# Substitutions in an antibody Fv against an archaeal hydrogenase

Target, a hydrogenase from Archaea (possibly a single domain): MCIAAPAKIVEINDNIATCDFGGVKQEAKLDLVEADIGSYVLIHSGYAIEVLTEEAAKESLNAWNELLEELENE

Starting Fv, numbered sequentially along each chain: VH: QVQLVQSGAEVKKPGASVKVSCKASGYTSIFVLINWMRQAPGQGLEWMGWIATFNRKIKYADKFQGRVTFTLDTSISTAYMELSRLRSDDTAVYYCARMELDHQYLDYWGQGTLVTVSS VL: DVVMTQSPLSLPVTLGQPASISCRSSQSLLDINGDILLHWYLQKPGQSPQLLIYKASNRASGVPDRFSGSGSGTDFTLKISRVEAEDVGVYYCMQSVGSSYTFGQGTKLEIK

Computed backbone of the complex, before any changes:
């Protein structure tokens, strides 16, 4: 099951962000968005394509966690 | 069958503005950059910038910053390039071309629009 | 800005003979996905440019196999193994690694 989840920007160098999703780091180009360290982004083809509000990001992550909990309790 | 069809040739006087259209058809991806280039007579290709179709983010080449504006009308799948305060050395063929974000190369080009600036 | 330098700028070639065009960039064209974002375009007389080679070495659809691209880092080469009359035109390299894109100056290939 593939659920898109936001990644959090933890470092920026030369307009390339290092993003964290559940401890997994990946890089994203920031050419297509306005984002800072601490922002949550959706990544497509090595680009950040959308910046989520903290509230939207928490809602997305909560939906993922609820799904995981449901699968565990069955 | 992706096609990019541009508006027709224009003749302008110095100081005027020109707006060139680029209509895309035959494509469904939304992660696209529409690029604009120009080519003066007998000269090479010069990149002017791009606009992202999905969020309207724009990058202008430094040379054109302040004179060029890119816009979109997504209801008719059309990108526009407007160049203001025209000079005789703005006489060129203007091209639009498409870049899919997954590909990162210009795969389809419009037919070109000749803009002639003469006093 | 990444500077793209082509050589030669004029390339007269005898029909049926090989041709080689060099493109050099002022910085690496390797992106974070491991792709080499160097592309070659051909503009035939009176036509729009058309994609010839993408990501250094991949032929675009419909491009004959006498065209090949190679190189990495900052040095790239386009080769035509046997030039045909239809190959006349101006060849451009182009980088898309940065947010600002650049073309080489162009190499005009002519049959002598």
């Amino acid at each position: 099951m593939c659920i898109a989840a936001p990644a959090k920007i933890v470092e920026i160098n030369d307009n390339i962000a290092t993003c964290d999703f559940g401890g997994v780091k990946q890089e994203a180009k920031l050419d297509l968005v306005e984002a800072d360290i601490g922002s949550y982004v959706l990544i497509h083809s090595g680009y950040a394509i959308e910046v989520l509000t903290e509230e939207a990001a928490k809602e997305s992550l909560n939906a993922w966690n609820e799904l995981l909990e449901e699968l565990e309790n069955e | 069958q992706v096609q990019l069809v541009q508006s027709g040739a224009e003749v302008k006087k110095p100081g005027a503005s020109v707006k060139v259209s680029c209509k895309a058809s035959g494509y469904t991806s939304i992660f696209v950059l529409i690029n604009w280039m120009r080519q003066a007579p007998g000269q090479g290709l010069e990149w002017m910038g791009w606009i992202a179709t999905f969020n309207r983010k724009i990058k202008y080449a430094d040379k054109f910053q302040g004179r060029v504006t890119f816009t979109l009308d997504t209801s008719i799948s059309t990108a526009y390039m407007e160049l203001s305060r025209l000079r005789s050395d703005d006489t060129a063929v203007y091209y639009c071309a498409r870049m899919e974000l997954d590909h990162q190369y210009l795969d389809y080009w419009g037919q070109g629009t000749l803009v002639t600036v003469s006093s | 800005d990444v500077v793209m330098t082509q050589s030669p700028l004029s390339l007269p070639v005898t029909l049926g003979q090989p041709a080689s065009i060099s493109c050099r960039s002022s910085q690496s064209l390797l992106d974070i996905n491991g792709d080499i974002l160097l592309h070659w375009y051909l503009q035939k007389p009176g036509q729009s440019p058309q994609l010839l080679i993408y990501k250094a070495s991949n032929r675009a659809s419909g491009v004959p196999d006498r065209f090949s691209g190679s190189g990495s880092g900052t040095d790239f080469t386009l080769k035509i193994s046997r030039v045909e009359a239809e190959d006349v035109g101006v060849y451009y390299c182009m980088q898309s690694v940065g947010s600002s894109y650049t073309f080489g100056q162009g190499t005009k290939l002519e049959i002598k």

All structures and binding effects here were computed, and none was measured.

## Variant 1: light Asn33Leu

Light Asn33 in CDR-L1, which hydrogen-bonded to the backbone of target Ser45, became leucine. The model rated this variant more likely to bind, making it the current lead. Leucine lay against target Ser45 and Gly46, and heavy Gln104 gained a hydrogen bond to target Lys29. Glycine leaves the backbone accessible, so nonpolar cover may have suited this loop better than an exposed hydrogen bond.

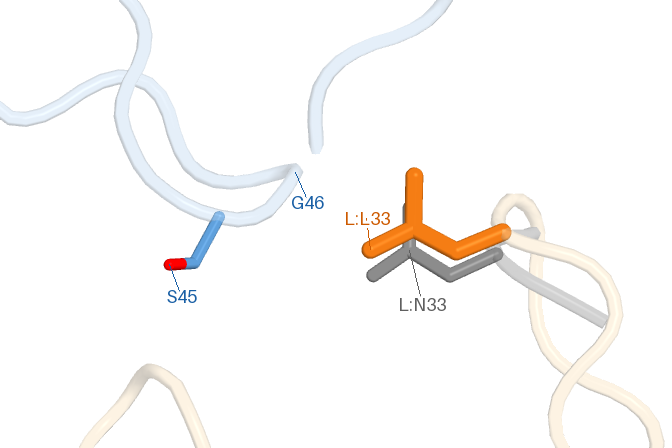
Light Asn33Leu beside target Ser45 and Gly46, with the old side chain gray, the new one orange and the target blue. Here and below, any dashes link polar atoms that lie close in one sampled model; some don't hold up in repeat predictions, and the text doesn't count them.

## Variant 2: heavy Leu33Val/Asp102Ser, light Ile32Phe

Heavy Leu33 grazed target Leu32, heavy Asp102 hydrogen-bonded to target His44 and Ser45, and light Ile32 rested on target Ile16, Glu27, Ala28 and Lys29. Replacing all three made predicted binding less likely. No reliable pose emerged, leaving the cause open, although phenylalanine may have been too bulky for that strand surface.

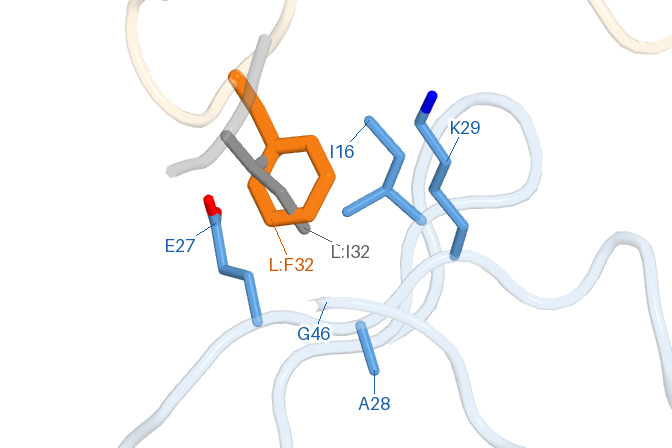
Light Ile32Phe near target Ile16, Glu27, Ala28 and Lys29.

## Variant 3: heavy Ala52Gly

This substitution removed the methyl group of heavy Ala52 in CDR-H2, which only brushed target Leu32. By the model, binding became far less likely, and the Fv could not be placed with confidence. So slight a contact hardly explained the loss; glycine's flexibility may have loosened the loop.

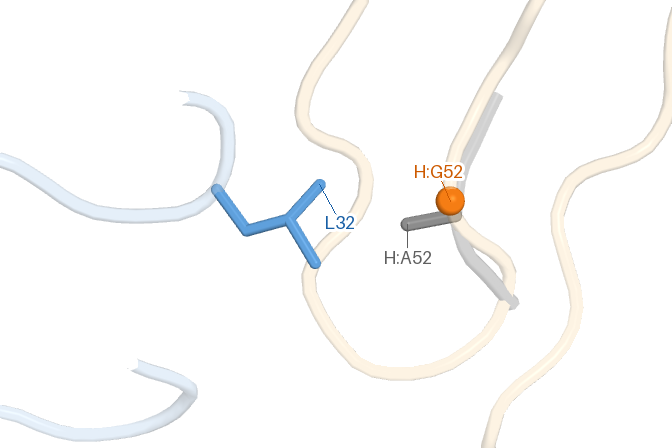
Heavy Ala52Gly next to target Leu32.

## Variant 4: heavy Gln104Asp, light Tyr101His

Before these substitutions, heavy Gln104 in CDR-H3 hydrogen-bonded to target Lys29 and Tyr47, while light Tyr101 in CDR-L3 skimmed that same tyrosine. The predicted chance of binding was about the same, so the current lead stayed. Aspartate formed a salt bridge with target Lys29 and both hydrogen-bonded to and leaned on Tyr47, while histidine made no lasting contact. The changes could have been neutral or offset each other.

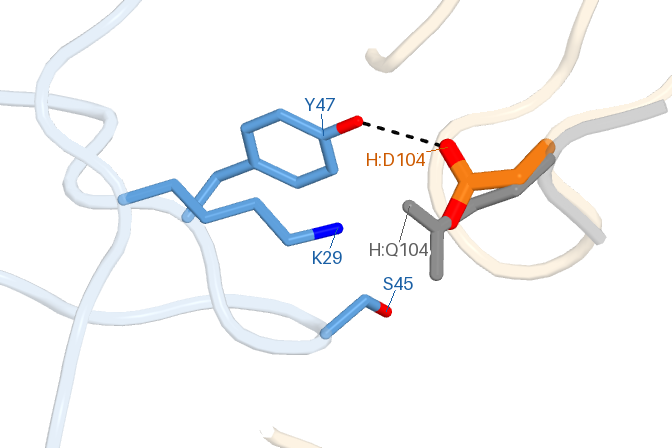
Heavy Gln104Asp with target Lys29, Ser45 and Tyr47.

## Variant 5: heavy Phe31Thr/Leu101Thr/Asp102Glu

Threonines replaced heavy Phe31, which covered target His44 and Ile49, and heavy Leu101, which met target Leu32, His44 and Tyr47. Heavy Asp102, the partner of target His44 and Ser45, was lengthened. The combination was modelled as less likely to bind and gave no dependable pose. Small, polar threonines plausibly covered this largely hydrophobic patch poorly, though glutamate may have contributed.

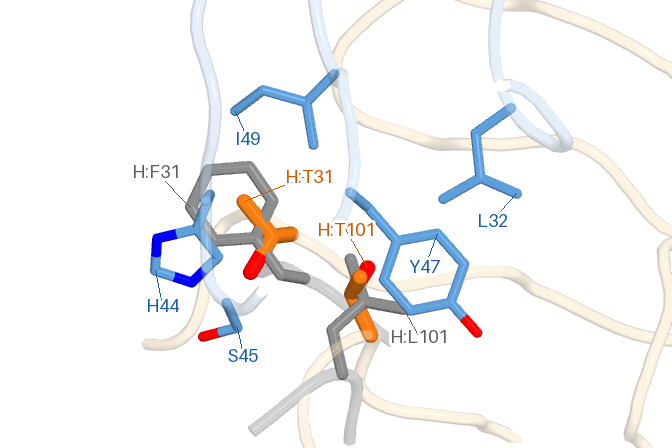
Heavy Phe31Thr/Leu101Thr facing target Leu32, His44, Tyr47 and Ile49.

## Variant 6: light Val97Trp

Light Val97 in CDR-L3, in marginal contact with target Lys29, became tryptophan. The computed likelihood of binding fell. The indole found no stable target contact, so it may have crowded neighboring antibody loops with nothing in return.

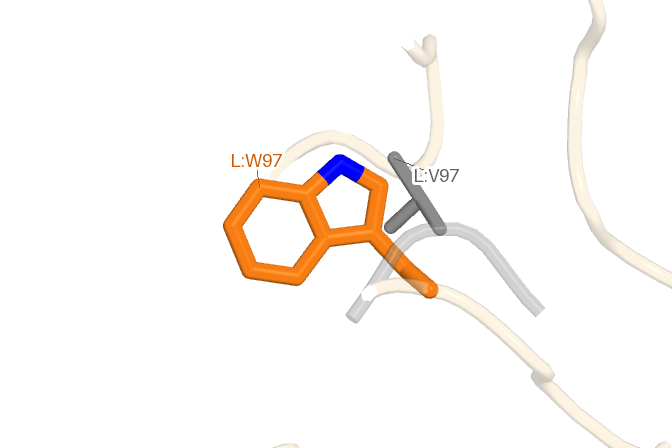
Light Val97Trp, with no target residue close enough to draw.

## Variant 7: heavy Phe31His/Asp102Tyr

Here histidine replaced heavy Phe31 on target His44 and Ile49, and tyrosine replaced heavy Asp102, which hydrogen-bonded to target His44 and Ser45. The model saw little difference in the chance of binding, and neither substitution was kept. Histidine preserved both packing contacts, while tyrosine just reached target Ser45. The aspartate's hydrogen bonds therefore seemed dispensable, at least in this pairing.

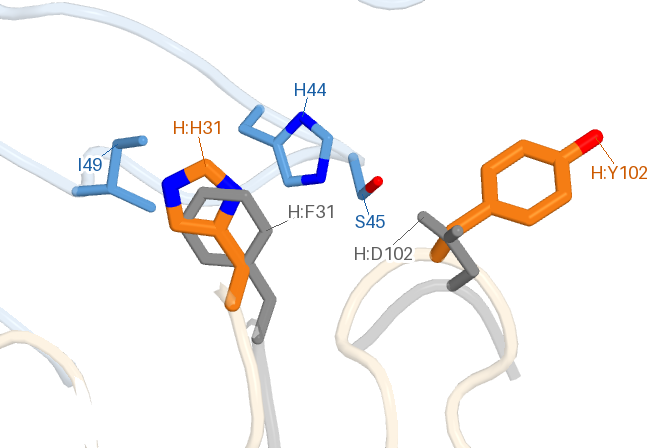
Heavy Phe31His/Asp102Tyr beside target His44, Ser45 and Ile49.

## Variant 8: heavy Ala52Pro/Asp102Asn/Gln104Thr

Of the heavy residues replaced, Ala52 lightly touched target Leu32, Asp102 hydrogen-bonded to target His44 and Ser45, and Gln104 did so to target Lys29 and Tyr47. This variant was predicted to be much less likely to bind, and its pose was uncertain. Proline, like glycine earlier, may have disturbed CDR-H2, but its effect was not isolated.

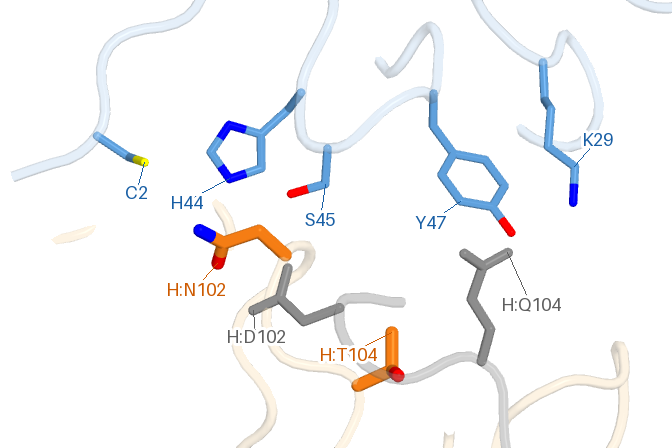
Heavy Asp102Asn/Gln104Thr near target Lys29, His44, Ser45 and Tyr47.

## Variant 9: heavy Phe31Leu/Gln104Asp

Leucine took the place of heavy Phe31 against target His44 and Ile49, and aspartate that of heavy Gln104, the partner of target Lys29 and Tyr47. Together they raised the modelled likelihood of binding, and the variant became the current lead. Leucine kept both contacts, suggesting that no aromatic ring was needed. Aspartate hydrogen-bonded to target Tyr47, this time without the salt bridge. Neither substitution could be credited alone.

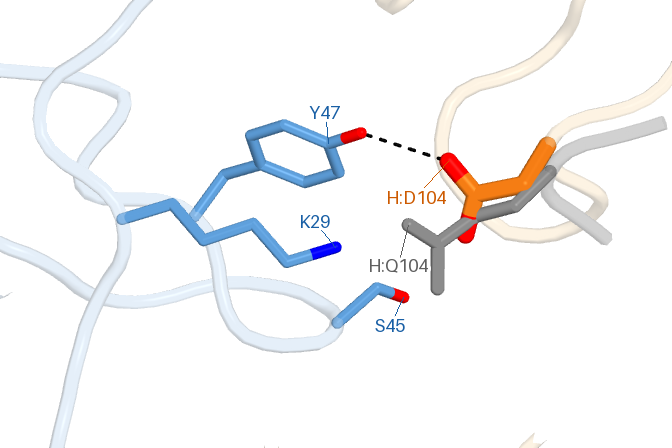
Heavy Gln104Asp among target Lys29, Ser45 and Tyr47.

## Variant 10: heavy Asn55Arg

Heavy Asn55 in CDR-H2, hydrogen-bonded to the backbone of target Leu32, became arginine. Binding was less likely in the prediction. Arginine reached the backbones of target Leu32 and Ile49 and lay along Leu32, but heavy Leu31 lost target Ile49, and light Ser99 lost target Asp31. Accommodating the long side chain apparently cost more elsewhere than it gained locally.

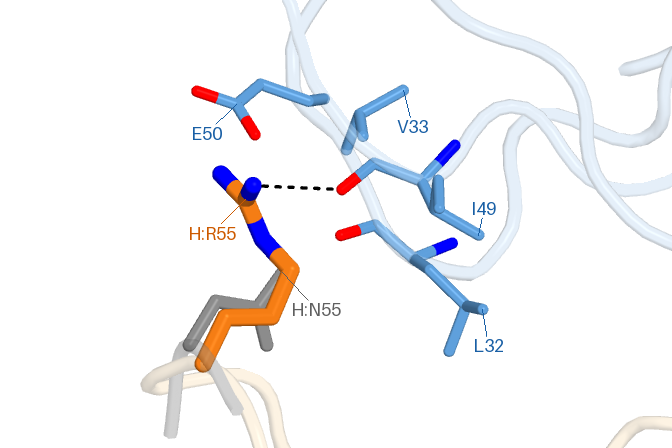
Heavy Asn55Arg with target Leu32, Val33, Ile49 and Glu50.

## Variant 11: heavy Leu101Tyr/Asp102His, light Ser99Asn

Three side chains grew: heavy Leu101 on target Leu32 and Tyr47, heavy Asp102 at target His44 and Ser45, and light Ser99 against target Asp31. The predicted chance of binding dropped sharply. Crowding was a possible cause, but there was no trustworthy pose to check it against.

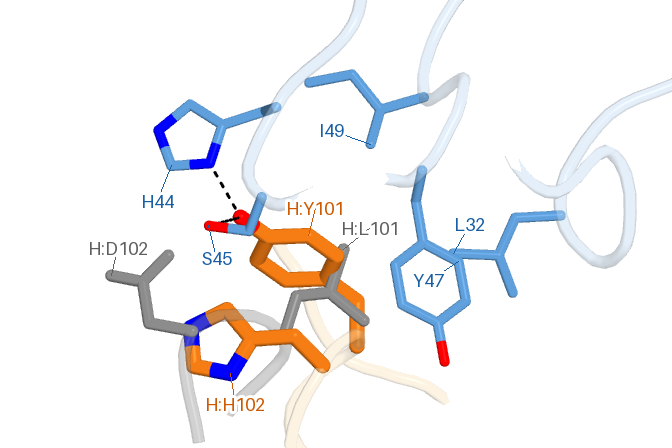
Heavy Leu101Tyr/Asp102His near target Leu32, His44, Ser45 and Tyr47.

## Variant 12: light Asp31Gly/Gly98Ala/Ser99Ala

Light Asp31 had formed a salt bridge with target Lys29, light Gly98 had no persistent contact, and light Ser99 sat against target Asp31. With all three replaced, the model found binding more likely, and this became the current lead. Light Gly31 and Ala98 made no steady target contact, while Ala99 retained the serine's. Light Ile32 gained target Gly46, and heavy Phe54 lost target Leu32. The salt bridge appeared expendable. Glycine may have let CDR-L1 settle, or the alanines may have firmed up CDR-L3.

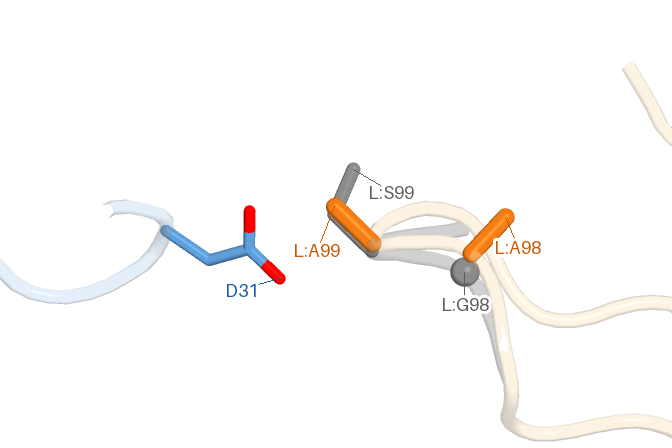
Light Gly98Ala/Ser99Ala beside target Asp31.

## Variant 13: heavy Leu31Val

Heavy Leu31 in CDR-H1, spanning target His44 and Ile49, was shortened to valine. That alone left the design far less likely to bind, by the model. Valine lost target Ile49 and scarcely reached His44, and heavy Asp104 stopped packing against target Tyr47. A short, beta-branched side chain probably could not span this site, which also fitted the earlier threonine variant.

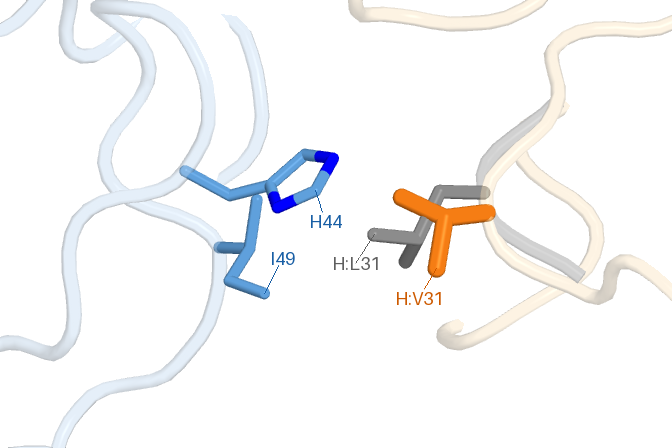
Heavy Leu31Val opposite target His44 and Ile49.

## Variant 14: heavy Phe54Pro, light Ile32Leu/Ser96Arg

In the current lead, heavy Phe54 rested on target Ile49, light Ile32 on target Ile16, Glu27, Ala28 and Gly46, and light Ser96 grazed target Lys29. Substituting them made computed binding much less likely, with no well-defined pose. Losing the aromatic ring, reshaping the isoleucine or putting a positive charge near the lysine could each have been responsible.

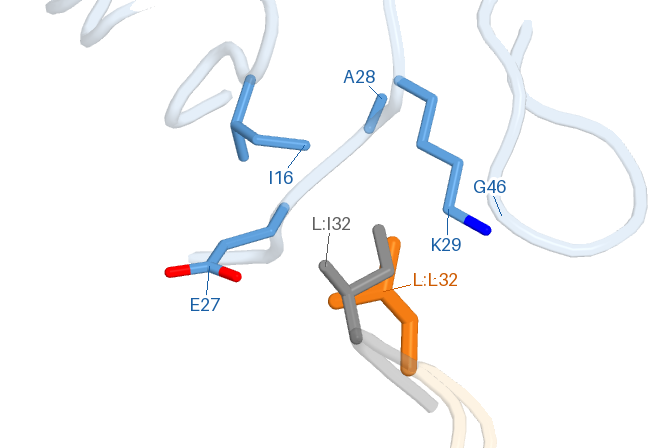
Light Ile32Leu near target Ile16, Glu27, Ala28 and Gly46.

## Variant 15: heavy Lys57Leu, light Leu37Gln

These substitutions replaced heavy Lys57, which lay on target Leu32 and formed a salt bridge with Glu34, and light Leu37, which brushed target Lys29. The model judged the result far less likely to bind. Heavy Leu57 still met target Leu32, as heavy Phe54 now did, but the salt bridge was gone and light Gln37 had no steady contact. The lost charge pair was the likelier cause, though glutamine may also have unsettled CDR-L1.

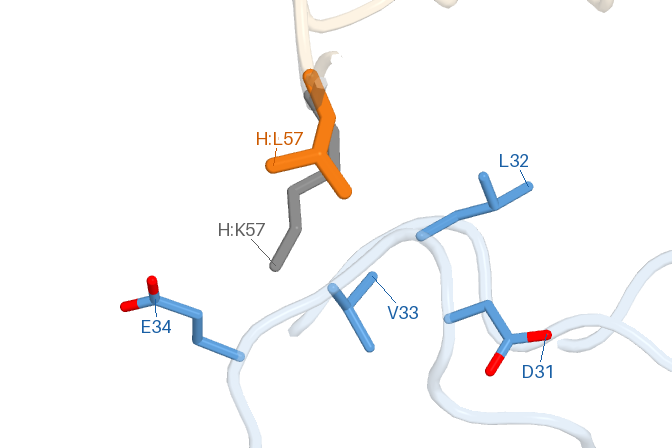
Heavy Lys57Leu along target Asp31, Leu32, Val33 and Glu34.

## Variant 16: heavy Leu101Lys, light Leu33Gln

Polar side chains replaced heavy Leu101 on target Leu32 and Tyr47 and light Leu33 on target Ser45 and Gly46. The modelled likelihood of binding fell steeply, and no convincing pose was found. Burying lysine's charge against hydrophobic residues was probably costly, and glutamine may have undone the first variant's gain.

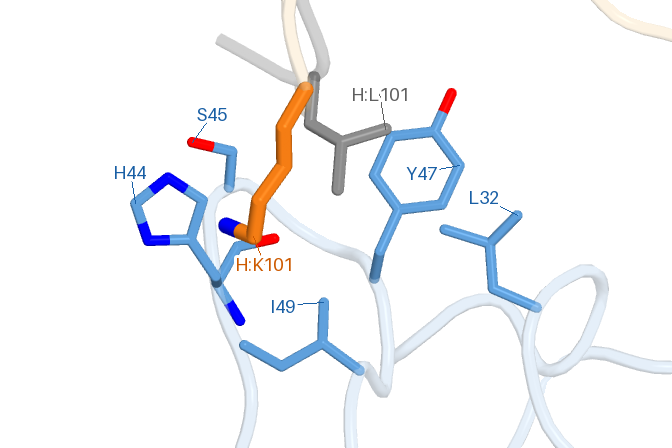
Heavy Leu101Lys, laid onto the earlier design's pose, near target Leu32, His44 and Tyr47.

## The final design and what the predictions favor

Variant 12 was the best overall, carrying heavy Phe31Leu/Gln104Asp and light Asp31Gly/Asn33Leu/Gly98Ala/Ser99Ala. It was predicted to be far more likely to bind than the starting Fv, with moderate confidence in its interface.

Final Fv: VH: QVQLVQSGAEVKKPGASVKVSCKASGYTSILVLINWMRQAPGQGLEWMGWIATFNRKIKYADKFQGRVTFTLDTSISTAYMELSRLRSDDTAVYYCARMELDHDYLDYWGQGTLVTVSS VL: DVVMTQSPLSLPVTLGQPASISCRSSQSLLGILGDILLHWYLQKPGQSPQLLIYKASNRASGVPDRFSGSGSGTDFTLKISRVEAEDVGVYYCMQSVAASYTFGQGTKLEIK

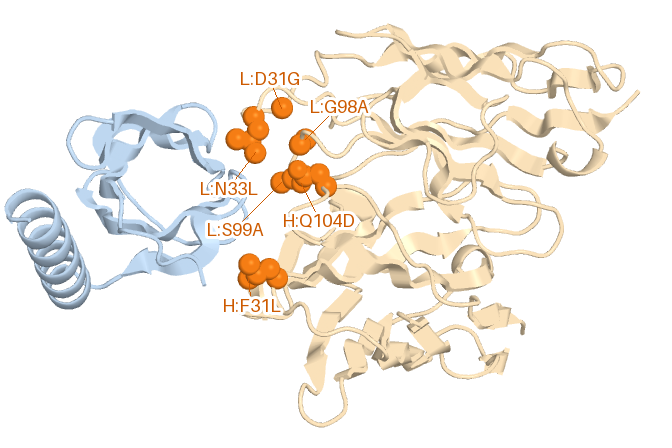
The final complex, with the target pale blue, the binder pale orange and side chains that differ from the start as orange spheres.

The predictions favored well-fitted nonpolar side chains: leucine at heavy 31 for target His44 and Ile49, at heavy 101 for target Leu32 and Tyr47, and at light 33 for target Ser45 and Gly46. Light Ile32 covered the strands around target Ile16 and Ala28, and heavy Phe54 covered target Ile49. Heavy Trp50, never varied, met target Asp31 and Leu32, and a small alanine sufficed at light 99.

The favored polar contacts were heavy Lys57 with target Glu34, heavy Asn55 with the backbone of target Leu32, and heavy Asp104 with target Tyr47. The hydrogen bonds of heavy Asp102 and a salt bridge to target Lys29 looked more negotiable.

Single substitutions argued against valine at heavy 31, glycine at heavy 52, arginine at heavy 55 and tryptophan at light 97. Less directly, the combined variants argued against polar or charged residues at heavy 101, replacing light Ile32, and giving up the positive charge at heavy 57.